The starting design was a 118-residue nanobody modelled against an RGS domain-containing protein from Hemiptera, lying across a largely helical surface. All structures and effects on binding described here were computed, and none was measured in a laboratory.

Target: MSCIPCVVEGDGCSIPLEDFDRWTDNLHHVIESRDGRRYFREFLTSRFLEESAAALEFWERAELMLRTPHQGHSKGHGRTASVQSMRLHKEAKDLVEMAEDKMNFDLAQMRCLYEAIQSGREDKIRTTFQEAMQSACELLNDDYQLFRQHLLRQRRLLHEKR

Starting nanobody: QVQLQESGGGLVQPGGSLRLSCAASGSIGSSRPLGWYRQVPGKERELVATIIFPDLKLFADSARGRFTISRGNAKNTVYLQMNNLKPEDTAVYYCWSEDIGRGYRETWGQGTQVTVSS

Modelled complex:
């Protein structure tokens, strides 16, 4: 936790030029950035692009779920390991429901997700969701271009005389 | 439908400060750009500062470091704090917004005069 976002009150806060350039360069720079994802979500919501908003939420929640260490690898006794496994399986089920209800994954991806949660195997769930995160990014490409053009428009307005 | 009303303009000495306010008469939502243009008589309008999304702020080079922009909580209000004012900041300042969901339809306030003079 080494970076403080631009929260300078009263002094004129602006996005760093580097962040603006990165976010208008490609989608992955937006998704890797907490602020990038937050602004992209606001854009998607304001334009009623609900399928893409769900895809972004899926990506974020899956990334968080997968970031949790494998508890079974380090040790396997005690209530803590069981609770972590139950939380992972519950989140995975919730994410598959969201994908079914709100997103446009193809049939093959949805089948892989169903099979992973039915297996009950944590390693299969982790591998399948890593693949699904990539699929979620692909679903975002078109609406990212709208977001990119919106940001570039705001920069153009700063340089136009009207 | 939305209407914008500016206030806070006036006469100030060089190096002084002013705070402009803009109140919207209807709901704008947090994602709609809100900002400030200025116009010197006989010249075209130029964007000075804007907030897009809840807290993403962009500034013209002439304003960077001297002006700040903020949005009131639970209110459809935007503020422009102008510090270290210079004679070249003299202009009519217009509140401005656009609706990205309606083809970037623009809304303009009536303007408020800022004069920086010794």
């Amino acid at each position: 936790m080494s970076c403080i976002p631009c929260v300078v009150e009263g002094d004129g806060c602006s996005i760093p030029l580097e962040d603006f350039d990165r976010w208008t360069d490609n989608l992955h720079h937006v998704i890797e950035s907490r602020d990038g994802r937050r602004y992209f979500r606001e854009f998607l919501t304001s334009r009623f692009l609900e399928e893409s908003a769900a895809a972004l939420e899926f990506w974020e929640r899956a990334e968080l779920m997968l970031r949790t260490p494998h508890q079974g690898h380090s040790k396997g006794h005690g209530r803590t390991a069981s609770v972590q496994s139950m939380r992972l399986h519950k989140e995975a089920k919730d994410l598959v429901e969201m994908a079914e209800d709100k997103m446009n994954f193809d049939l093959a991806q949805m089948r892989c997700l169903y099979e992973a949660i039915q297996s009950g195997r944590e390693d299969k769930i982790r591998t399948t969701f890593q693949e699904a995160m990539q699929s979620a990014c692909e679903l975002l490409n078109d609406d990212y271009q709208l977001f990119r053009q919106h940001l570039l428009r705001q920069r153009r307005l700063l340089h136009e005389k009207r | 439908q939305v209407q914008l009303q500016e206030s806070g303009g006036g006469l100030v000495q060089p190096g002084g400060s002013l705070r402009l306010s803009c109140a919207a008469s209807g709901s704008i939502g947090s994602s709609r750009p809100l900002g400030w243009y200025r116009q010197v008589p006989g010249k075209e309008r130029e964007l000075v500062a804007t907030i897009i999304f809840p807290d993403l702020k962009l500034f013209a080079d002439s304003a960077r470091g001297r002006f700040t922009i903020s949005r009131g909580n639970a209110k459809n209000t935007v503020y422009l704090q102008m510090n270290n004012l210079k004679p070249e900041d003299t202009a009519v300042y217009y509140c401005w917004s656009e609706d990205i969901g309606r083809g970037y339809r623009e809304t303009w306030g009536q303007g408020t005069q800022v004069t920086v003079s010794s």

Residues are numbered sequentially along each chain, without an antibody numbering scheme. In the binder's CDR2, Phe53 sat among target Tyr39, Glu42, Phe43 and Phe147, while Asp55 paired with target Arg38. From CDR3, Glu98 and Glu106 formed salt bridges with target Arg153 and Arg162. The framework also took part, with Leu47 against target Leu157 and Leu158, and Tyr37, Glu44, Arg45 and Glu46 along the target's C-terminal tail.

Each mutant was built on, and compared with, the best design so far, called the reference. All mutations were in the binder.

## Mutant 1: positions 56 and 104

L56Y+Y104F ranked far lower than the starting design. In CDR2, Leu56 had rested against target Ile15 and Tyr39, and in CDR3, Tyr104 had hydrogen-bonded to target His150. The mutations added bulk at the first site and removed a hydroxyl at the second, but the mutant could not be placed reliably, leaving the cause open.

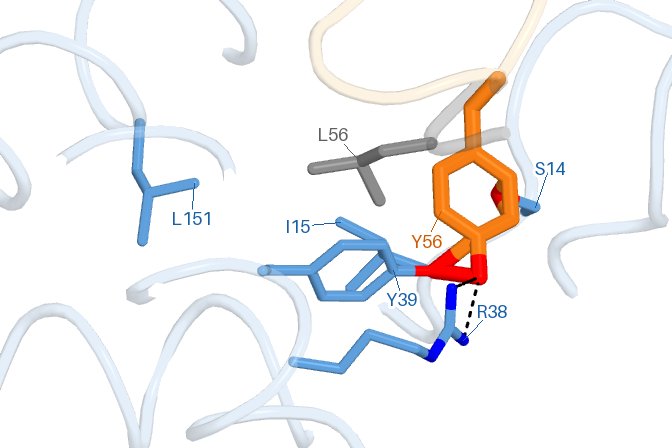
L56Y near target Ile15, Arg38 and Tyr39, with the old side chain gray, the new one orange and target residues blue. These views use one predicted model apiece and draw its polar contacts as dashes; only those that persist from model to model count as bonds in the text.

## Mutant 2: positions 57 and 98

K57V+E98W also scored far below the reference. Lys57 in CDR2 had only grazed target Cys13 and Ser14, whereas Glu98 had bridged to Arg153 and hydrogen-bonded to Gln154. Tryptophan cannot form that salt bridge, making it the likelier culprit, although no dependable binding mode emerged to show this.

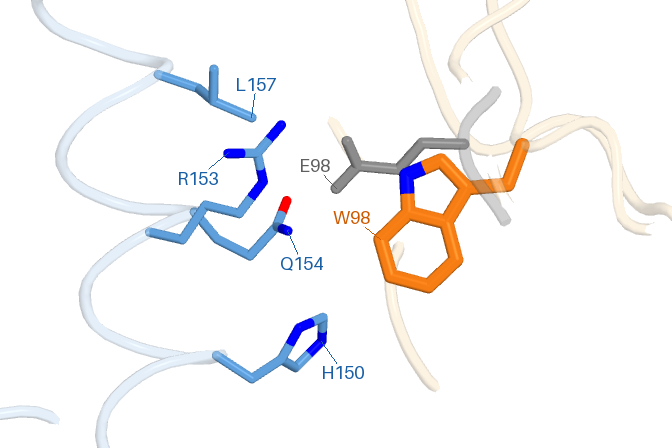
E98W, laid onto the earlier design's pose, beside target His150, Arg153, Gln154 and Leu157.

## Mutant 3: positions 31 and 33

S31F+P33T was predicted to bind more weakly. Both CDR1 residues had lain at the fringe of the interface. Phe31 now leaned on target Ser46, and Thr33, like the proline, only brushed His150 and Gln154. Binder Phe53 lost contact with target Tyr39, so the altered loop may have disturbed its neighbour.

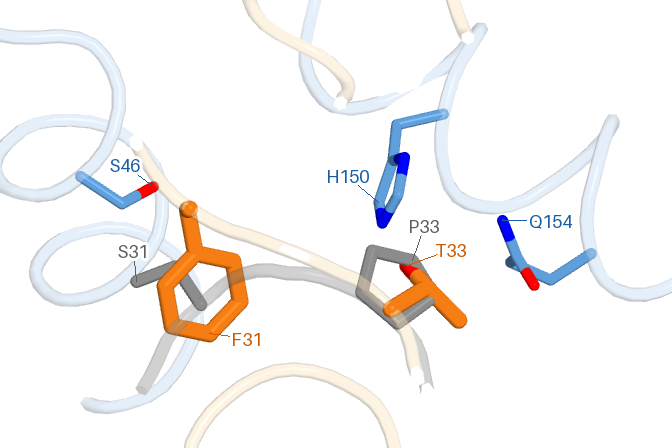
S31F+P33T near target Ser46, His150 and Gln154, with the old binder laid onto the new pose.

## Mutant 4: positions 100 and 106

With I100Y+E106Q, predicted binding was essentially unchanged. In CDR3, Tyr100 kept the isoleucine's contact with target Arg47 but not with Phe43, and Gln106 held Arg162 by a hydrogen bond instead of a salt bridge. New CDR1 contacts may have offset these losses. The reference stayed as it was.

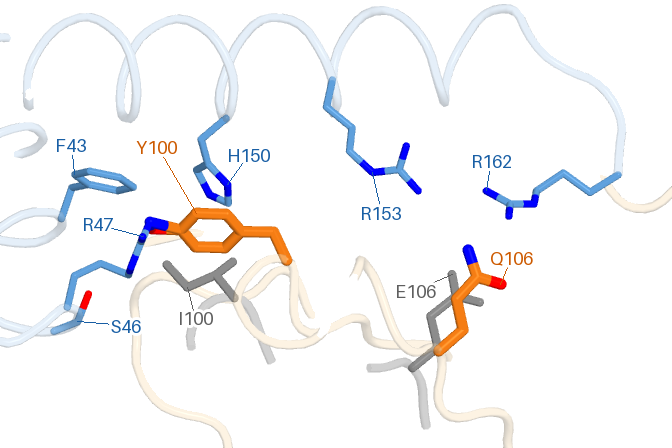
I100Y+E106Q with target Phe43, Arg47 and Arg162.

## Mutant 5: position 31

S31L ranked lower. The serine had lightly touched target Glu42 and Ser46, and the leucine pressed against Ser46. Since this mutation came alone, it suggested that a larger, nonpolar side chain suited this polar spot poorly, even though it made closer contact.

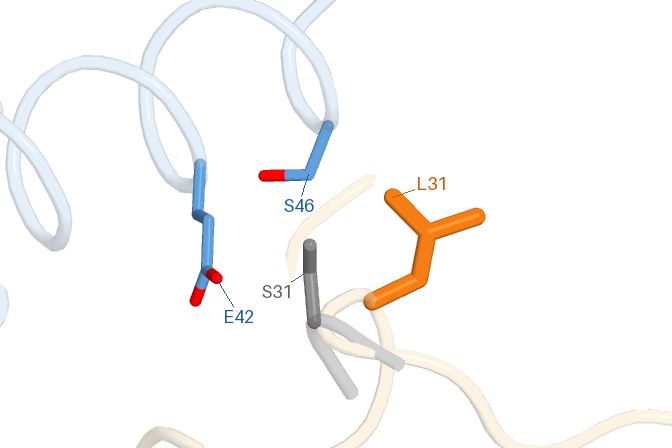
S31L beside target Glu42 and Ser46.

## Mutant 6: positions 55 and 56

D55N+L56V reduced predicted binding. Asp55 had formed a salt bridge with target Arg38 and a hydrogen bond with Tyr39, and neutral asparagine kept neither. The shorter Val56 still reached Ile15 but no longer Tyr39. Either loss could have accounted for the decline.

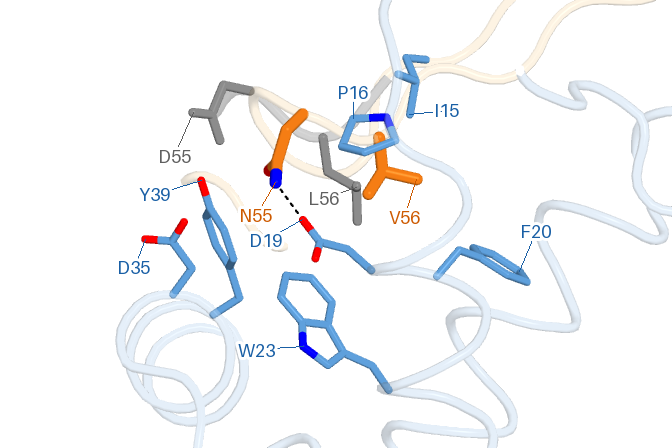
D55N+L56V near target Ile15, Phe20, Trp23 and Tyr39.

## Mutant 7: position 52

I52L scored above the reference and replaced it. This CDR2 residue lay against target Gln154 both before and after. The visible gain was at binder Ser31, which now touched target Phe43 and hydrogen-bonded to Ser46, with a backbone-mediated hydrogen bond to His150. Moving the side chain's branch point outward perhaps let the adjacent loops settle better.

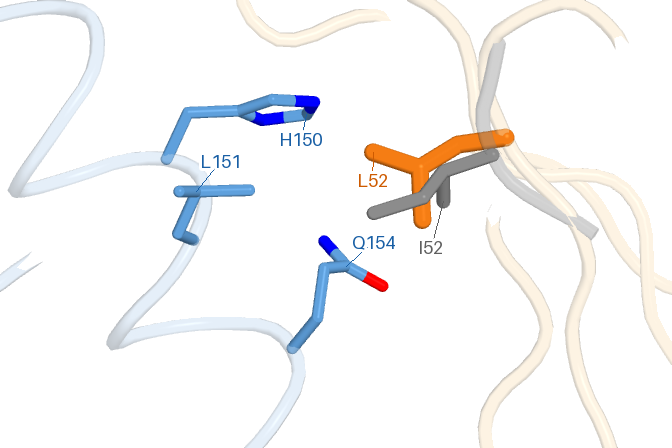
I52L beside target His150, Leu151 and Gln154.

## Mutant 8: positions 52 and 104

L52D+Y104E ranked far below the new reference. Leu52 and Tyr104 had covered target Gln154 and Arg153, respectively. Carboxylates are costly to shield from water and offer little nonpolar surface, which may have mattered, but the predicted complex was too uncertain to read contacts from.

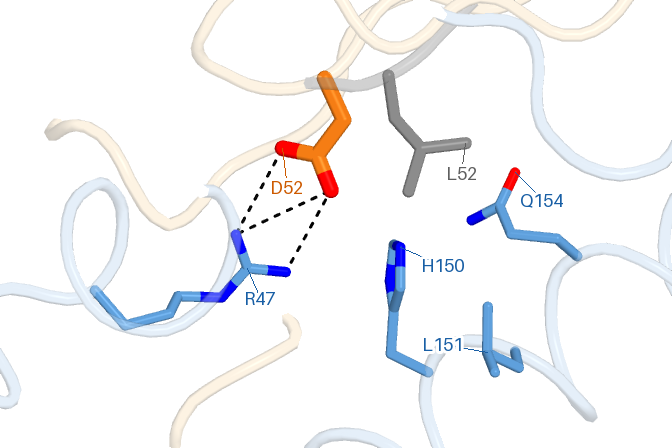
L52D near target His150, Leu151 and Gln154.

## Mutant 9: positions 54 and 57

P54E+K57R was predicted to bind more tightly, and both CDR2 mutations were carried forward. Pro54 had rested on target Glu42. Glu54 made a backbone-mediated hydrogen bond to that residue, plausibly because glutamate has the amide hydrogen that proline lacks, though this put like charges close together. Arg57 made no consistent contact where the lysine had skimmed target Asp11, Gly12 and Cys13. Binder Phe53 gained contact with target His150, while Ser31 lost its hydrogen bonds. Neither mutation could be credited separately.

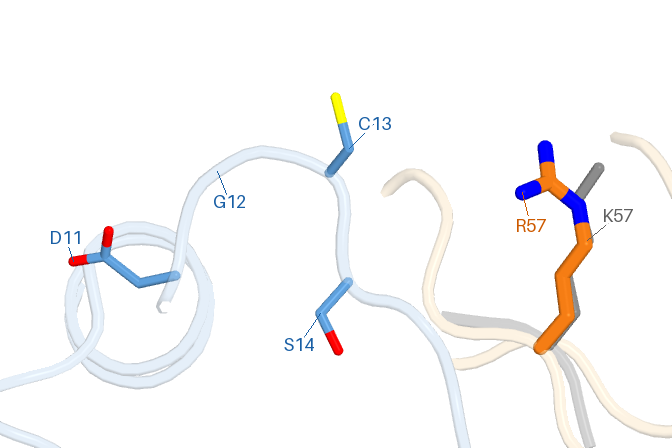
K57R near target Asp11, Gly12, Cys13 and Ser14.

## Mutant 10: positions 56 and 98

Predicted binding was greatly reduced by L56I+E98Q. Ile56 kept the leucine's contact with target Tyr39. Gln98 hydrogen-bonded to Gln154 but lost the salt bridge to Arg153. The whole binder shifted, and its Tyr37 lost a hydrogen bond to target Arg162. Together with E98W, this pointed to the charge at position 98, though neither replacement was tested alone.

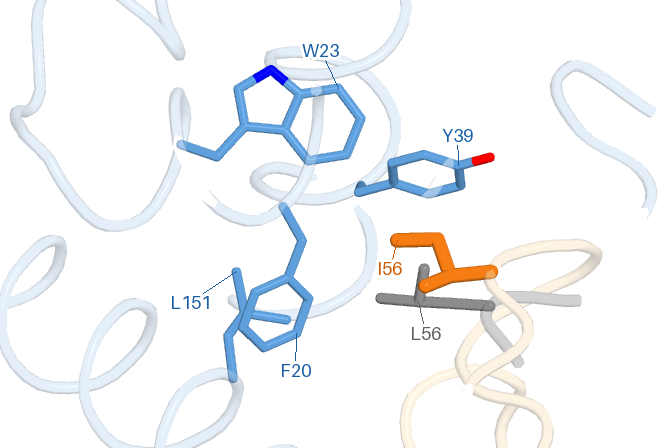
L56I among target Phe20, Trp23, Tyr39 and Leu151.

## Mutant 11: positions 29 and 101

G29S+G101D ranked higher and became the reference. Neither glycine had made a lasting contact. Ser29 in CDR1 merely brushed target Ser46, but Asp101 in CDR3 formed a salt bridge with Arg47, and binder Ser31 regained its hydrogen bonds to target Ser46 and His150. The new charge pair was the most evident explanation, although replacing glycines may also have stiffened the loops.

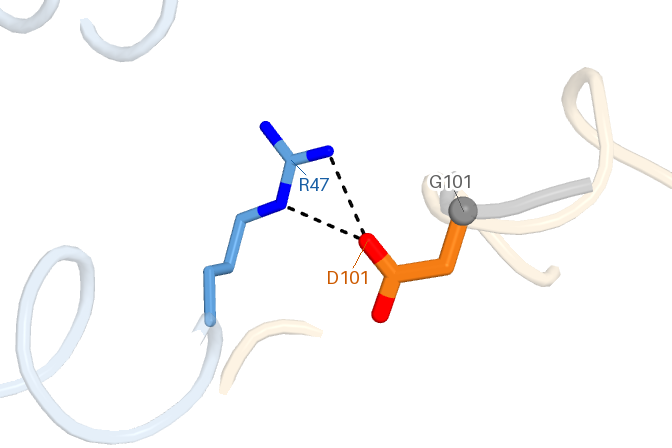
G101D beside target Arg47.

## Mutant 12: position 58

L58V was predicted to bind far more weakly. Like the leucine, this CDR2 valine touched target Phe20 and Leu158, so the local contacts did not explain so large a drop. Elsewhere, binder Ser31 and Tyr37 lost their hydrogen bonds to target Ser46 and Arg162. A shorter side chain may have changed how the binder was seated.

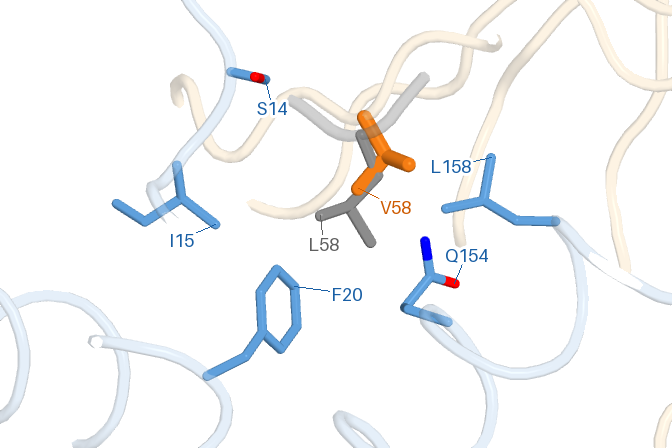
L58V near target Ile15, Phe20, Gln154 and Leu158.

## Mutant 13: positions 56 and 101

L56Y+D101F scored below the reference. Tyr56 gave up target Ile15, kept Tyr39 and reached Asp19, Phe20 and Trp23. Phe101 lay against target Phe43 and Arg47 but could not retain the salt bridge, and binder Arg57 and Thr68 lost contacts with the target's N-terminal loop. The added aromatic contact apparently did not repay these losses.

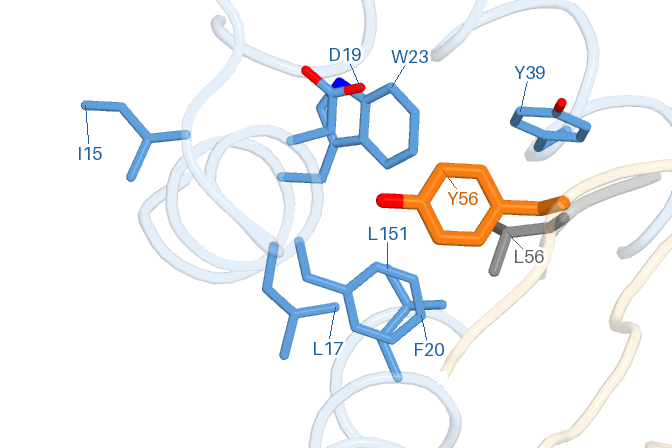
L56Y among target Ile15, Asp19, Phe20, Trp23 and Tyr39.

## Mutant 14: position 31

S31K was expected to hurt binding. The serine had touched target Arg47 and hydrogen-bonded to Ser46 and His150, whereas the lysine simply lay against Ser46. Since phenylalanine and leucine had also fared worse here, size seemed a better explanation than charge alone.

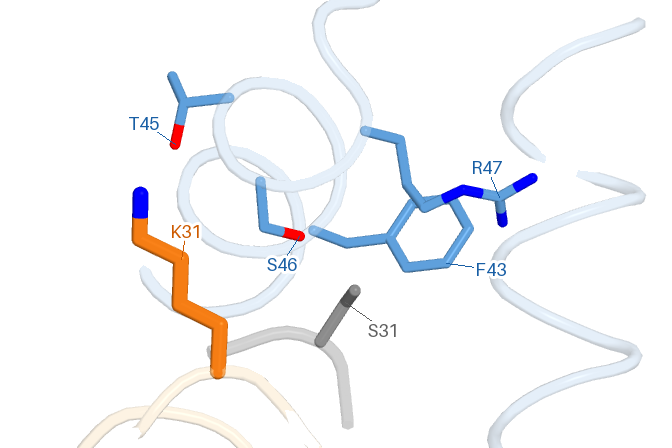
S31K beside target Phe43, Ser46 and Arg47.

## Mutant 15: positions 58 and 59

L58M+F59Y ranked about level with the reference and was not kept. Met58 preserved the contacts with target Phe20 and Leu158 and added Ile15 and Gln154. Its CDR2 neighbour Tyr59 stayed against target Ser14 and hydrogen-bonded to the Gly12 backbone. These additions brought no net gain, but the contrast with valine suggested that position 58 needed reach.

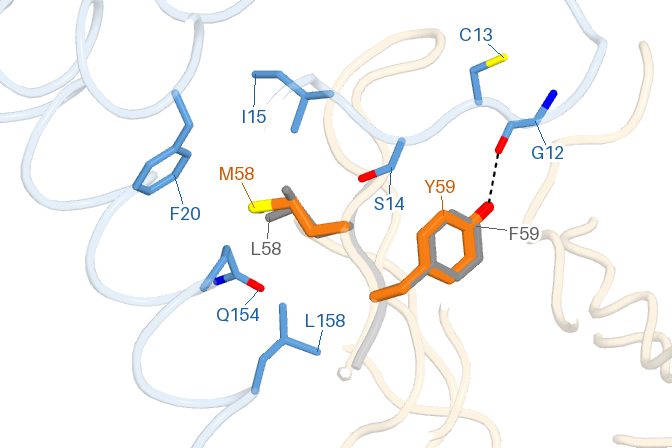
L58M+F59Y with target Gly12, Ser14, Ile15, Phe20, Gln154 and Leu158.

## Mutant 16: positions 31 and 101

For S31R+D101I, predicted binding was reduced. Arg31 lost the serine's hydrogen bonds and only grazed target Glu42, while Ile101 exchanged the salt bridge with Arg47 for contact with Phe48. Both changes removed polar interactions, and either may have been responsible.

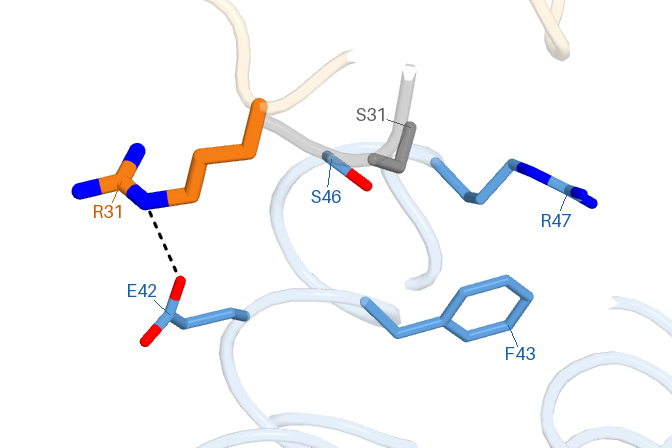
S31R near target Glu42, Phe43, Ser46 and Arg47.

## The final design and the target's preferences

The best design was mutant 11, carrying G29S+I52L+P54E+K57R+G101D. It ranked far above the start, and its interface was predicted with confidence.

Final nanobody: QVQLQESGGGLVQPGGSLRLSCAASGSISSSRPLGWYRQVPGKERELVATILFEDLRLFADSARGRFTISRGNAKNTVYLQMNNLKPEDTAVYYCWSEDIDRGYRETWGQGTQVTVSS

In this complex, binder Glu54 had joined Asp55 in pairing with target Arg38, and Arg57 lay along the target's N-terminal loop, with a backbone-mediated hydrogen bond to Ser14.

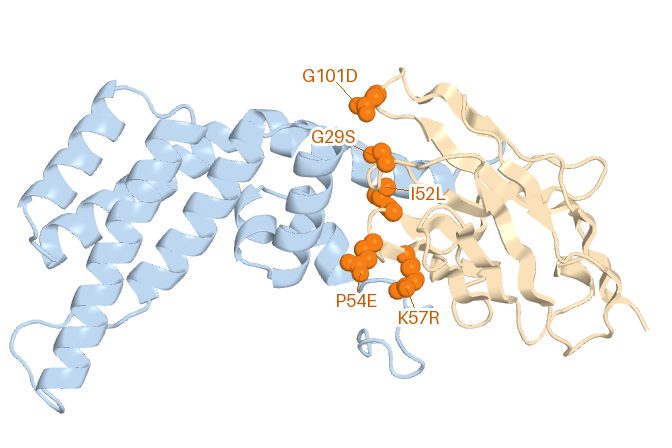
The whole final complex, with the target pale blue, the binder pale orange and side chains that differ from the start as orange spheres.

The predictions favored acidic binder residues facing the target's arginines: Glu54 and Asp55 at Arg38, Glu98 at Arg153 and Asp101 at Arg47. Every mutant that removed the charge at 55, 98 or 101 ranked lower, although each carried a second mutation. Glu106, facing Arg162, appeared more tolerant.

They also favored nonpolar side chains of particular shape: leucine over isoleucine at 52, leucine at 56, and leucine or possibly methionine at 58, against target Phe20 and Leu158. Phe53 in its aromatic patch and the framework contacts with the target's C-terminal end persisted, but were never mutated. Position 31 did best with a small serine able to hydrogen-bond to target Ser46.

The changes to avoid, by these predictions, were bulk at 31, valine at 58 and loss of the acidic partners of Arg38, Arg47 and Arg153. On less direct evidence, so were a charge at 52 and replacement of Tyr104.